A binder for this site on a GFA family protein from a Verrucomicrobiota bacterium faces a mixed surface. Aromatic and aliphatic side chains lie among acidic, basic and uncharged polar ones, so covering any one group means accommodating neighbors with different chemical needs.

The target sequence is: MWPWWPDGLKSHSRRVLLRRDPLSCYRTNCHCGNCRRAIGAQSVAWVIVDRVNFVIEKGEPRRFRTDTEAWRTFCPTCGTSITYESDRRADQVDLTTGSLDTPGDFAPQSDTYADEKVEWVGLVERLS

The starting design, a helical minibinder of 93 residues, is: NRLANELINQFRDEATKIVREAGDPDADNLVGFYANKAQLSLASLEQVSLEDFREAIQEAAQSIIEAQGGDPEVARKVRGVADRIIERFRELQ

A model of the two together, with the target as the first chain:
């Protein structure tokens, strides 16, 4: 239920934990072409966290090396995209919002790369 | 404080342009992350002083500059934006 719950989550599949306070996360909806094609979606919501607050408690994600100097991790059992980890942002990890147990708690606060937006996709309005 | 948040958003927008022009494809997410930290650092304060605002913006600017490898041109431009935004806060409060 709580992505930052220190006692972990009950799950039979892989689990991602935010180890500490998630308040320093940055929630954004990305419109860049790389994310659209990699995920197969018109835009992708991300929760960007300090790497020290991110831990994979269960499972062994696989990695794919992008042509943008980054790694994408995904679950080889179910195919779920989990992270984007840029070499240029080594202290951070981008988590797919849709892969979280409670995605409704992480509404995007911004749109990034809006200049690459597909024309029929709307922009996220500030929710808080 | 509404003024502080609005000015940090302006800092984010201007700094993002600088980092994009320096060739970083991660500019929006990098700058947005640190601008958001600046907003969060001020969120618990009942009133935001000029000193509090200056410290938040300067920390964000420094973090962005370090993430760019300390590039002198990026550093000069980002510090310039930070200074202008801090002065606007002083003028408008």
């Amino acid at each position: 239920m709580w992505p930052w719950w220190p006692d972990g989550l009950k799950s039979h599949s892989r689990r991602v934990l935010l180890r500490r306070d998630p308040l320093s996360c940055y929630r954004t909806n990305c419109h860049c072409g790389n994310c659209r094609r990699a995920i197969g979606a018109q835009s992708v919501a991300w929760v960007i966290v300090d790497r020290v607050n991110f831990v994979i408690e269960k499972g062994e994600p696989r990695r794919f090396r992008t042509d943008t100097e980054a790694w994408r991790t995904f679950c080889p059992t179910c195919g779920t995209s989990i992270t984007y980890e840029s070499d240029r942002r080594a202290d951070q990890v981008d988590l797919t919002t849709g892969s979280l147990d409670t995605p409704g708690d992480f509404a995007p606060q911004s749109d990034t790369y809006a200049d690459e937006k597909v024309e029929w996709v709307g922009l996220v309005e500030r929710l808080s | 404080n509404r003024l502080a948040n609005e000015l940090i958003n302006q800092f984010r927008d201007e700094a993002t342009k600088i980092v994009r022009e320096a060739g970083d494809p991660d500019a929006d997410n990098l700058v947005g992350f640190y601008a958001n930290k600046a907003q969060l650092s001020l969120a618990s304060l009942e009133q935001v002083s000029l000193e509090d605002f200056r410290e938040a913006i300067q920390e964000a600017a420094q973090s962005i500059i370090e993430a760019q490898g300390g590039d002198p041109e990026v550093a000069r431009k980002v510090r310039g934006v930070a200074d202008r935004i801090i002065e606007r806060f002083r003028e408008l409060q």

Every structure here, and the direction of every change in binding, comes from computation and has not been checked by experiment.

At the start, the binder engages mainly through its second helix and the loop before it. Binder Phe33 lies against target Tyr26, Ile48, Val49, Asp50 and Gln92. Binder Asp24 and Asp26 form salt bridges with target Arg88 and Arg89, while binder Arg20 and Lys37 pair with target Asp115 and Asp50. Each step makes one or two replacements in the running best, which is initially the starting design.

The first step combines Asp24→Tyr in the loop with Phe33→Lys in the second helix, and the design underperforms badly in silico. The model cannot place it reliably on the target, so there are no new contacts to inspect. Losing the salt bridge to target Arg88 and putting a charge against target Ile48 are both plausible causes.

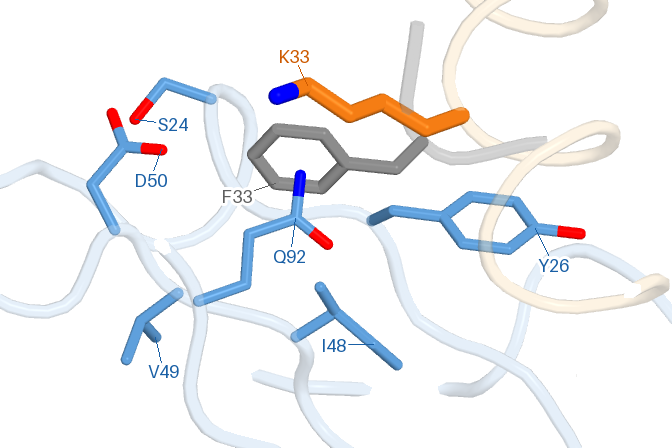
Binder Phe33→Lys, with the old side chain in gray, the new one in orange, and target residues including Tyr26, Ile48 and Asp50 in blue. The close-ups each come from a single predicted structure, whose polar contacts are dashed; some don't hold up in repeat predictions, and the text doesn't count them.

Phe33→Ile on its own gives a poorer predicted binder. Isoleucine still meets target Tyr26, Ile48 and Gln92 and adds Arg89, but it no longer reaches Val49 or Asp50. Hydrogen bonds from elsewhere in the binder to target Ser86 and Thr112 also disappear. A short, branched side chain apparently cannot cover this surface as a flat ring does.

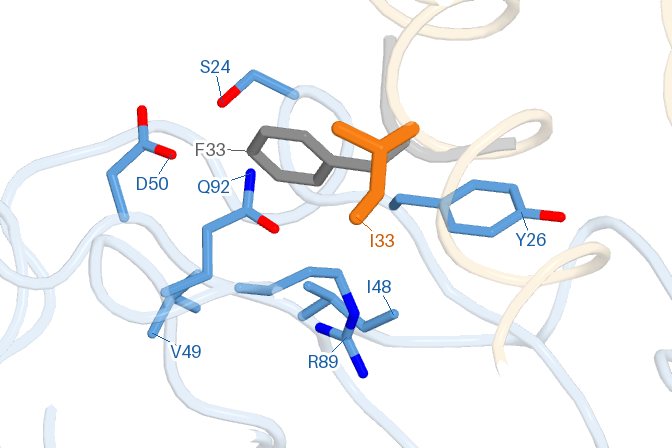
Binder Phe33→Ile beside target Tyr26, Ile48, Val49, Asp50 and Gln92.

With Asn36→His and Gln58→Glu, predicted binding is about unchanged. In the second helix, histidine preserves asparagine's contact with target Tyr26 and its hydrogen bonds to target Gln109 and the Cys25 backbone, adding one to the Leu23 backbone. Both side chains can donate and accept hydrogen bonds, which may explain the tolerance. Binder position 58, in the third helix, makes no lasting contact in either form. Neither replacement is kept.

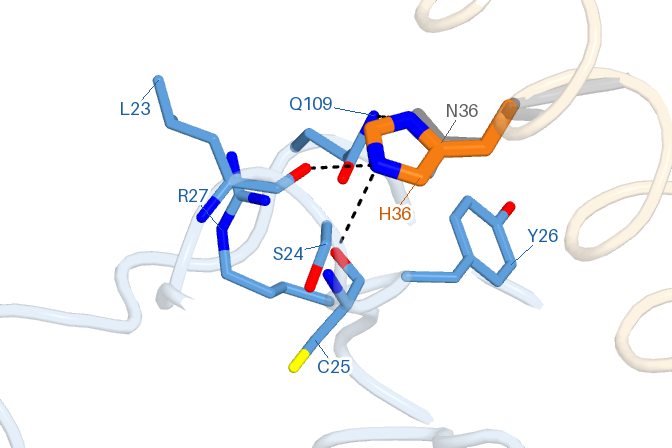
Binder Asn36→His with target Leu23, Cys25, Tyr26 and Gln109.

Pairing Arg12→Glu in the first helix with Phe33→Gln roughly matches the running best in silico. Binder Arg12 only grazes target Tyr26, whereas Glu12 forms a salt bridge with target Arg126, and binder Asn5 and Asn9 now reach the same end of the target chain. Gln33 hydrogen-bonds to target Gln92 but gives up Val49 and Asp50. Gains in one region may offset losses in the other, and the pair is not adopted.

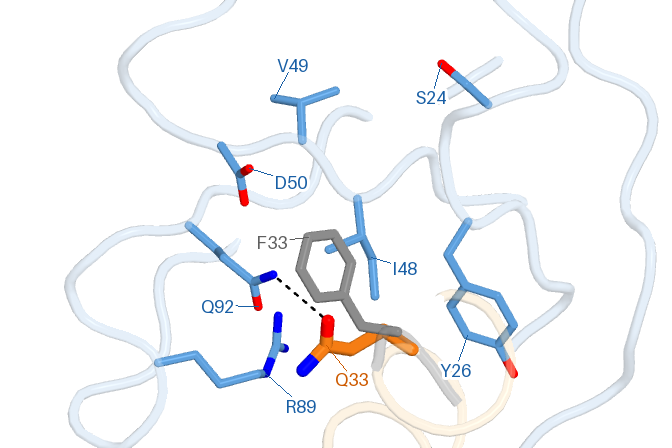
Binder Phe33→Gln among target Tyr26, Ile48, Val49, Asp50 and Gln92.

Leu30→Met, in the second helix, leaves the design about as likely to bind, by the model. Either side chain rests against target Arg89, whose long carbon chain offers a surface for nonpolar contact. Methionine seems to do the same job, and leucine stays.

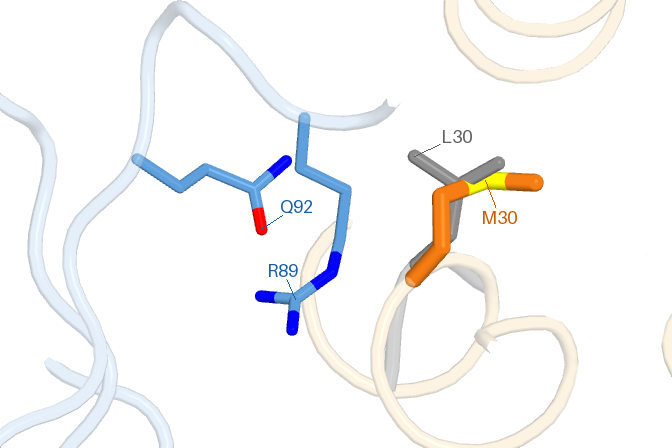
Binder Leu30→Met next to target Arg89 and Gln92.

The next step, Asn29→Leu with Phe33→Leu, underperforms in silico. Binder Leu29, also in the second helix, retains target Ile48 and adds Thr28 and Arg89, but it cannot make asparagine's hydrogen bond to target Thr112. Leu33, like isoleucine, falls short of target Val49 and Asp50. Either loss could account for the decline.

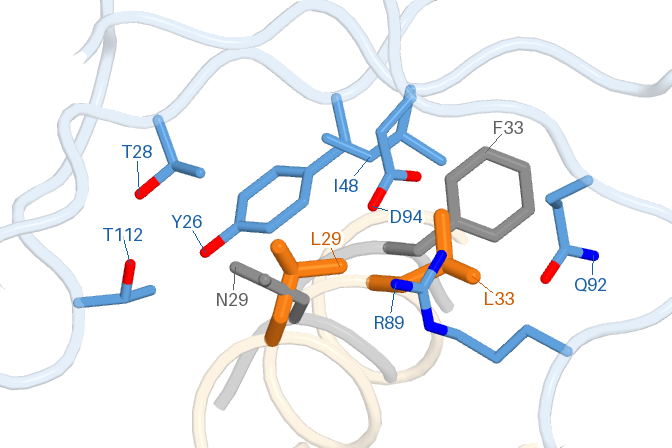
Binder Asn29→Leu and Phe33→Leu with target Tyr26, Thr28, Ile48 and Thr112.

Two loop replacements, Asp24→Glu and Pro25→Glu, yield a poorer predicted binder. Glu24 touches target Arg88 without the former salt bridge. Glu25 keeps the backbone hydrogen bond to target Tyr113 but loses proline's contact with Arg88. Binder Ala27 and Asp28 also lose contacts with that tyrosine, and binder Arg20 parts from target Asp115. Because proline restricts the backbone, its removal may unsettle the whole segment, although the pair does not isolate that effect.

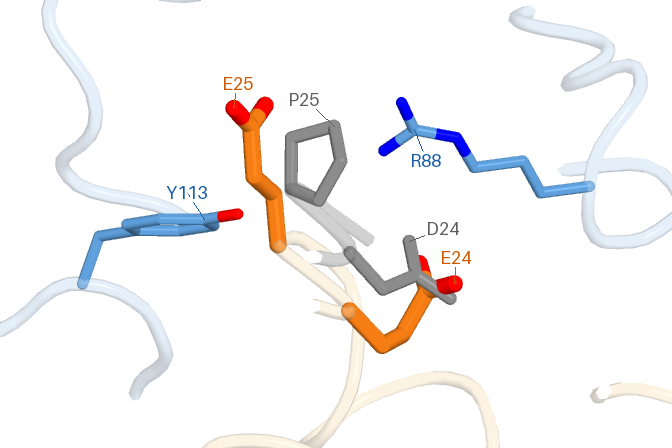
Binder Asp24→Glu and Pro25→Glu near target Arg88 and Tyr113.

Leu30→Glu with Gly32→Ile makes the design far less likely to bind, by the model, and no dependable arrangement of the complex emerges. In the running best, Leu30 leans on target Arg89, and Gly32, on the same helix, just brushes target Tyr26. Isoleucine may need room that glycine does not, or glutamate may spoil a nonpolar contact, but both ideas are conjecture.

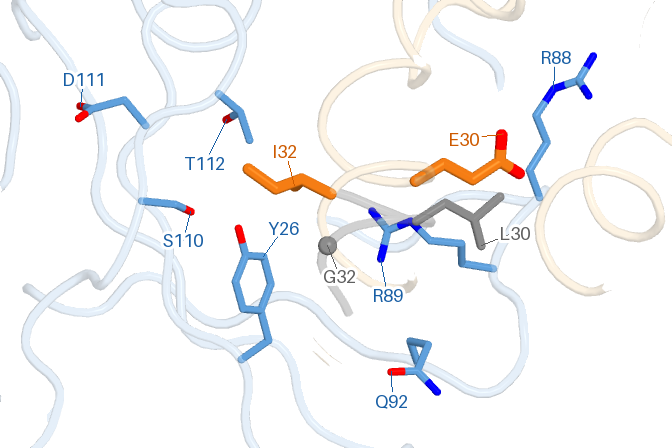
Binder Leu30→Glu and Gly32→Ile with target Tyr26, Arg89 and Thr112.

Asn29→Lys outperforms the running best in silico. The hydrogen bond to target Thr112 goes, but lysine maintains contact with target Ile48, adds Cys30 and Arg89, and forms a salt bridge with Asp94. Its carbon chain suits the nonpolar residues while its charged tip reaches the acid, which apparently outweighs the nearby positive charge of target Arg89. Lys29 is carried forward.

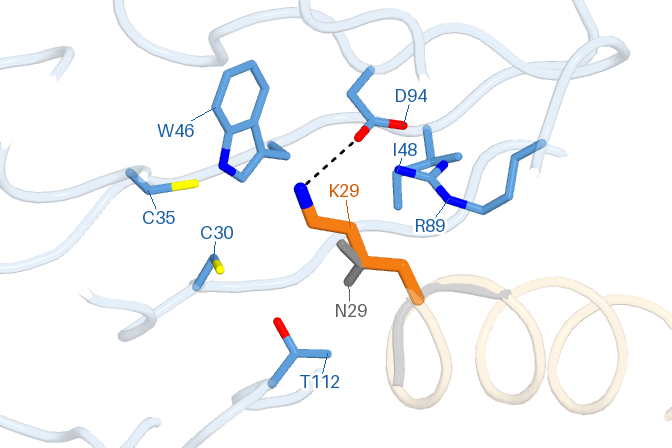
Binder Asn29→Lys among target Cys30, Ile48, Arg89, Asp94 and Thr112.

On this background, Leu30→Thr produces a poorer predicted binder. Leucine lies firmly against target Arg89, whereas the shorter, more polar threonine scarcely reaches it. Given the tolerance for methionine, this position seems to favor a fairly long nonpolar side chain.

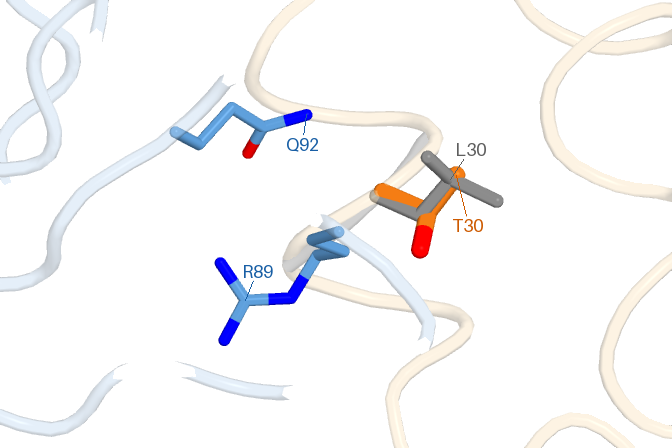
Binder Leu30→Thr next to target Arg89 and Gln92.

Asp26→Glu in the loop, together with Leu40→Val in the second helix, gives a better predicted binder. Glutamate, one carbon longer, keeps the salt bridge to target Arg89 and hydrogen-bonds to target Tyr84 in place of Ser86, though a backbone bond to Tyr113 is lost. Valine touches target Ser24 where leucine touches Leu23, and binder Lys29 gains contact with target Trp46. The longer reach of the acid may help, but the credit cannot be divided. Both replacements enter the running best.

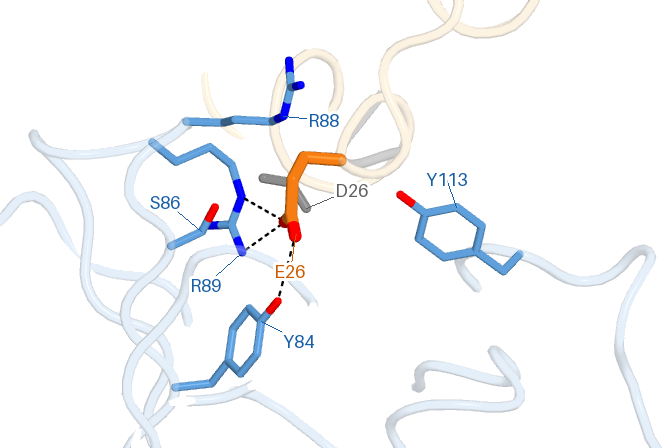
Binder Asp26→Glu with target Tyr84, Ser86, Arg88 and Arg89.

By the model, Pro25→Val with Glu26→Ser is less likely to bind. Valine preserves the backbone hydrogen bond to target Tyr113 but loses contact with Arg88. Serine hydrogen-bonds to target Ser86, giving up both the bond to Tyr84 and the salt bridge to Arg89. A small neutral residue is probably a poor substitute for an acid beside two arginines, though the missing proline may matter too.

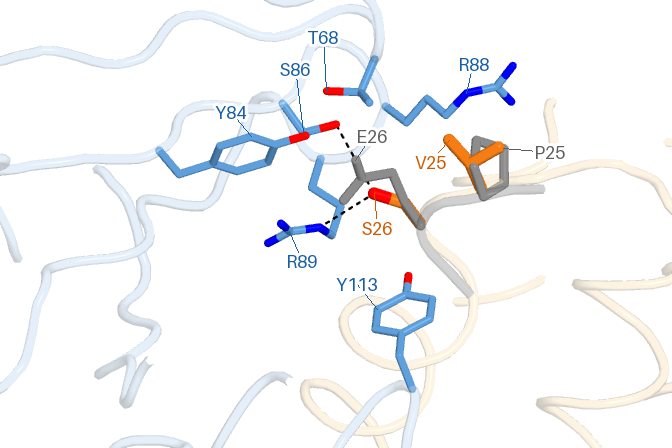
Binder Pro25→Val and Glu26→Ser near target Tyr84, Ser86, Arg88, Arg89 and Tyr113.

Asn36→Asp underperforms in silico. Aspartate stays against target Tyr26 and hydrogen-bonds to target Ser24 and the Cys25 backbone, but the bond to Gln109 disappears, as does the contact between binder Lys29 and target Trp46. Asparagine and histidine both hold target Gln109 and both have a side-chain donor, so the missing donor or the added charge may be responsible.

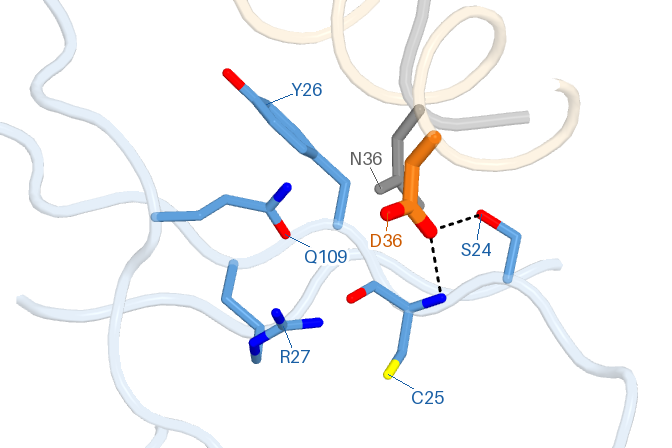
Binder Asn36→Asp beside target Ser24, Cys25, Tyr26 and Gln109.

Arg12→Glu returns, now with Gln39→Met in the second helix, and the design is more likely to bind, by the model. Both old side chains only skim the target. Glu12 again pairs with target Arg126, while Met39 makes a nonpolar contact with target Leu127. Binder Asn5 and Asn9 also engage target Ser128 and Arg126, so the gain plausibly comes from extending the interface along the target's C-terminal tail. Both replacements are kept.

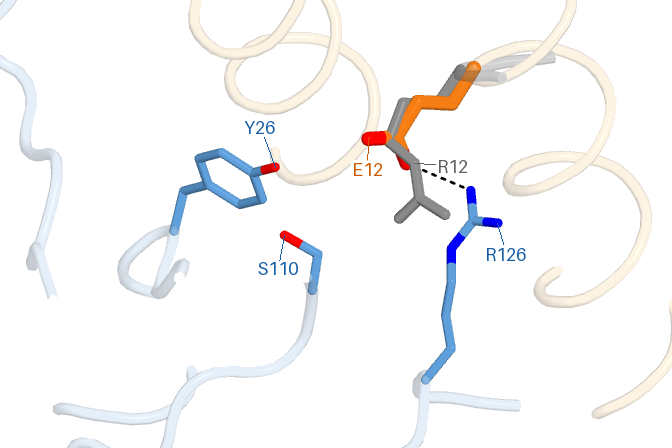
Binder Arg12→Glu with target Tyr26, Ser110 and Arg126.

A poorer predicted binder results from Leu30→Tyr with Tyr34→Asn, both in the second helix. Tyr30 keeps the contact with target Arg89 and adds Gln92, but Asn34 loses the hydrogen bond to target Asp91 and finds no regular partner. Shortening position 34 is the visible loss, although a bulky ring at 30 could carry its own cost.

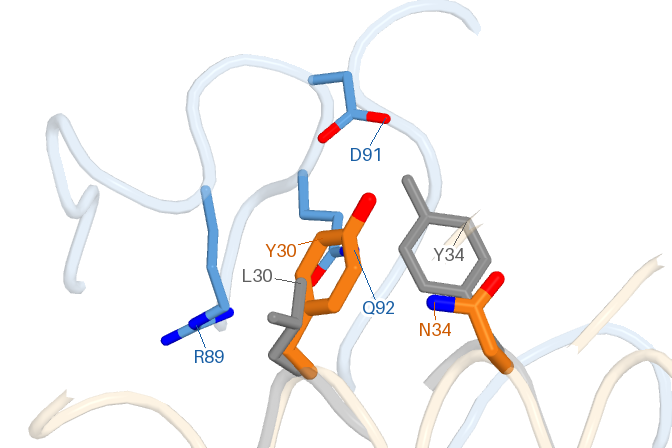
Binder Leu30→Tyr and Tyr34→Asn near target Arg89, Asp91 and Gln92.

Arg20→Leu, in the first helix, underperforms in silico. Arginine forms a salt bridge with target Asp115, while leucine, shorter and uncharged, makes no sustained contact. A new hydrogen bond from binder Glu26 to target Ser86 evidently does not compensate, which suggests that the charge pair contributes to predicted binding.

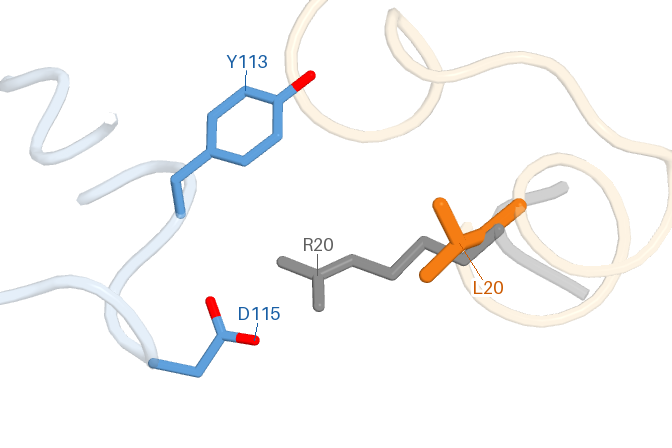
Binder Arg20→Leu beside target Tyr113 and Asp115.

Asp24→Trp with Phe33→Thr is less likely to bind, by the model. Tryptophan settles against target Arg88, which Asp24 only grazes in the running best. Threonine, however, retains only target Gln92 from the patch that phenylalanine covers, and binder Tyr34 loses its hydrogen bond to target Asp91. Given the earlier isoleucine result, the smaller side chain at 33 is the likelier cause.

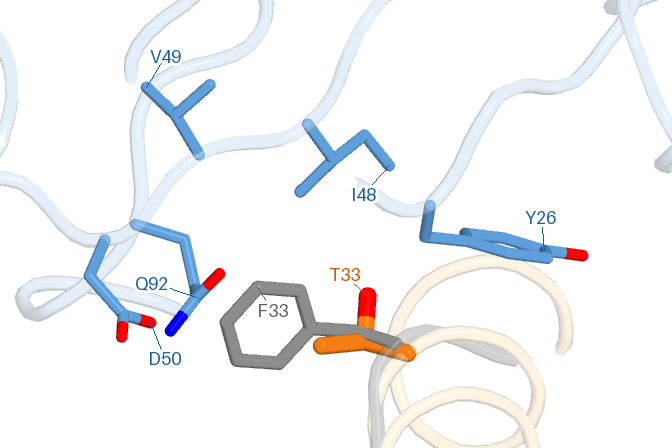
Binder Phe33→Thr among target Tyr26, Ile48, Val49, Asp50 and Gln92.

Glu12→Ile performs on a par with the running best in silico. The salt bridge to target Arg126 dwindles to a glancing contact, while binder Glu26 gains a hydrogen bond to target Ser86. That bridge therefore seems dispensable, and the earlier gain may owe more to Met39, or to removing binder Arg12 from the vicinity of a target arginine. Glu12 remains.

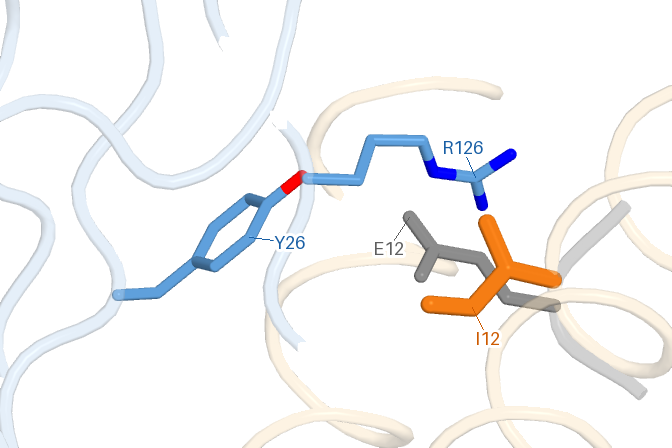
Binder Glu12→Ile with target Tyr26 and Arg126.

The best design overall carries Arg12→Glu, Asp26→Glu, Asn29→Lys, Gln39→Met and Leu40→Val. It is a far better predicted binder than the starting design, and its interface is modelled with confidence.

Its sequence is: NRLANELINQFEDEATKIVREAGDPEADKLVGFYANKAMVSLASLEQVSLEDFREAIQEAAQSIIEAQGGDPEVARKVRGVADRIIERFRELQ

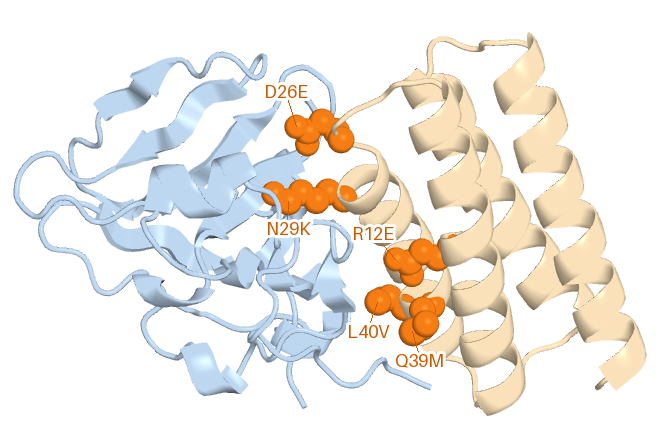
The whole final complex, with the target in pale blue, the binder in pale orange, and side chains that differ from the start as orange spheres.

For this target, the predictions favor a binder whose second helix presents a broad aromatic ring at position 33, spanning target Tyr26, Ile48, Val49, Asp50 and Gln92, and a lysine at 29 that reaches target Asp94. They also favor leucine or methionine at binder position 30 against target Arg89, asparagine or histidine at 36 for target Gln109, and arginine at 20 opposite target Asp115.

Other preferences rest on paired replacements and are less certain: proline at binder position 25, glutamate at 26 for target Tyr84 and Arg89, tyrosine at 34 for target Asp91, methionine at 39 for target Leu127, and valine at 40. Binder position 12 accepts either glutamate or isoleucine. The predictions argue against smaller aliphatic residues at 33, threonine at 30, aspartate at 36 and leucine at 20. Above all, they disfavor the combinations of Tyr24 with Lys33 and of Glu30 with Ile32, each of which puts a charge in place of a nonpolar contact while adding bulk elsewhere.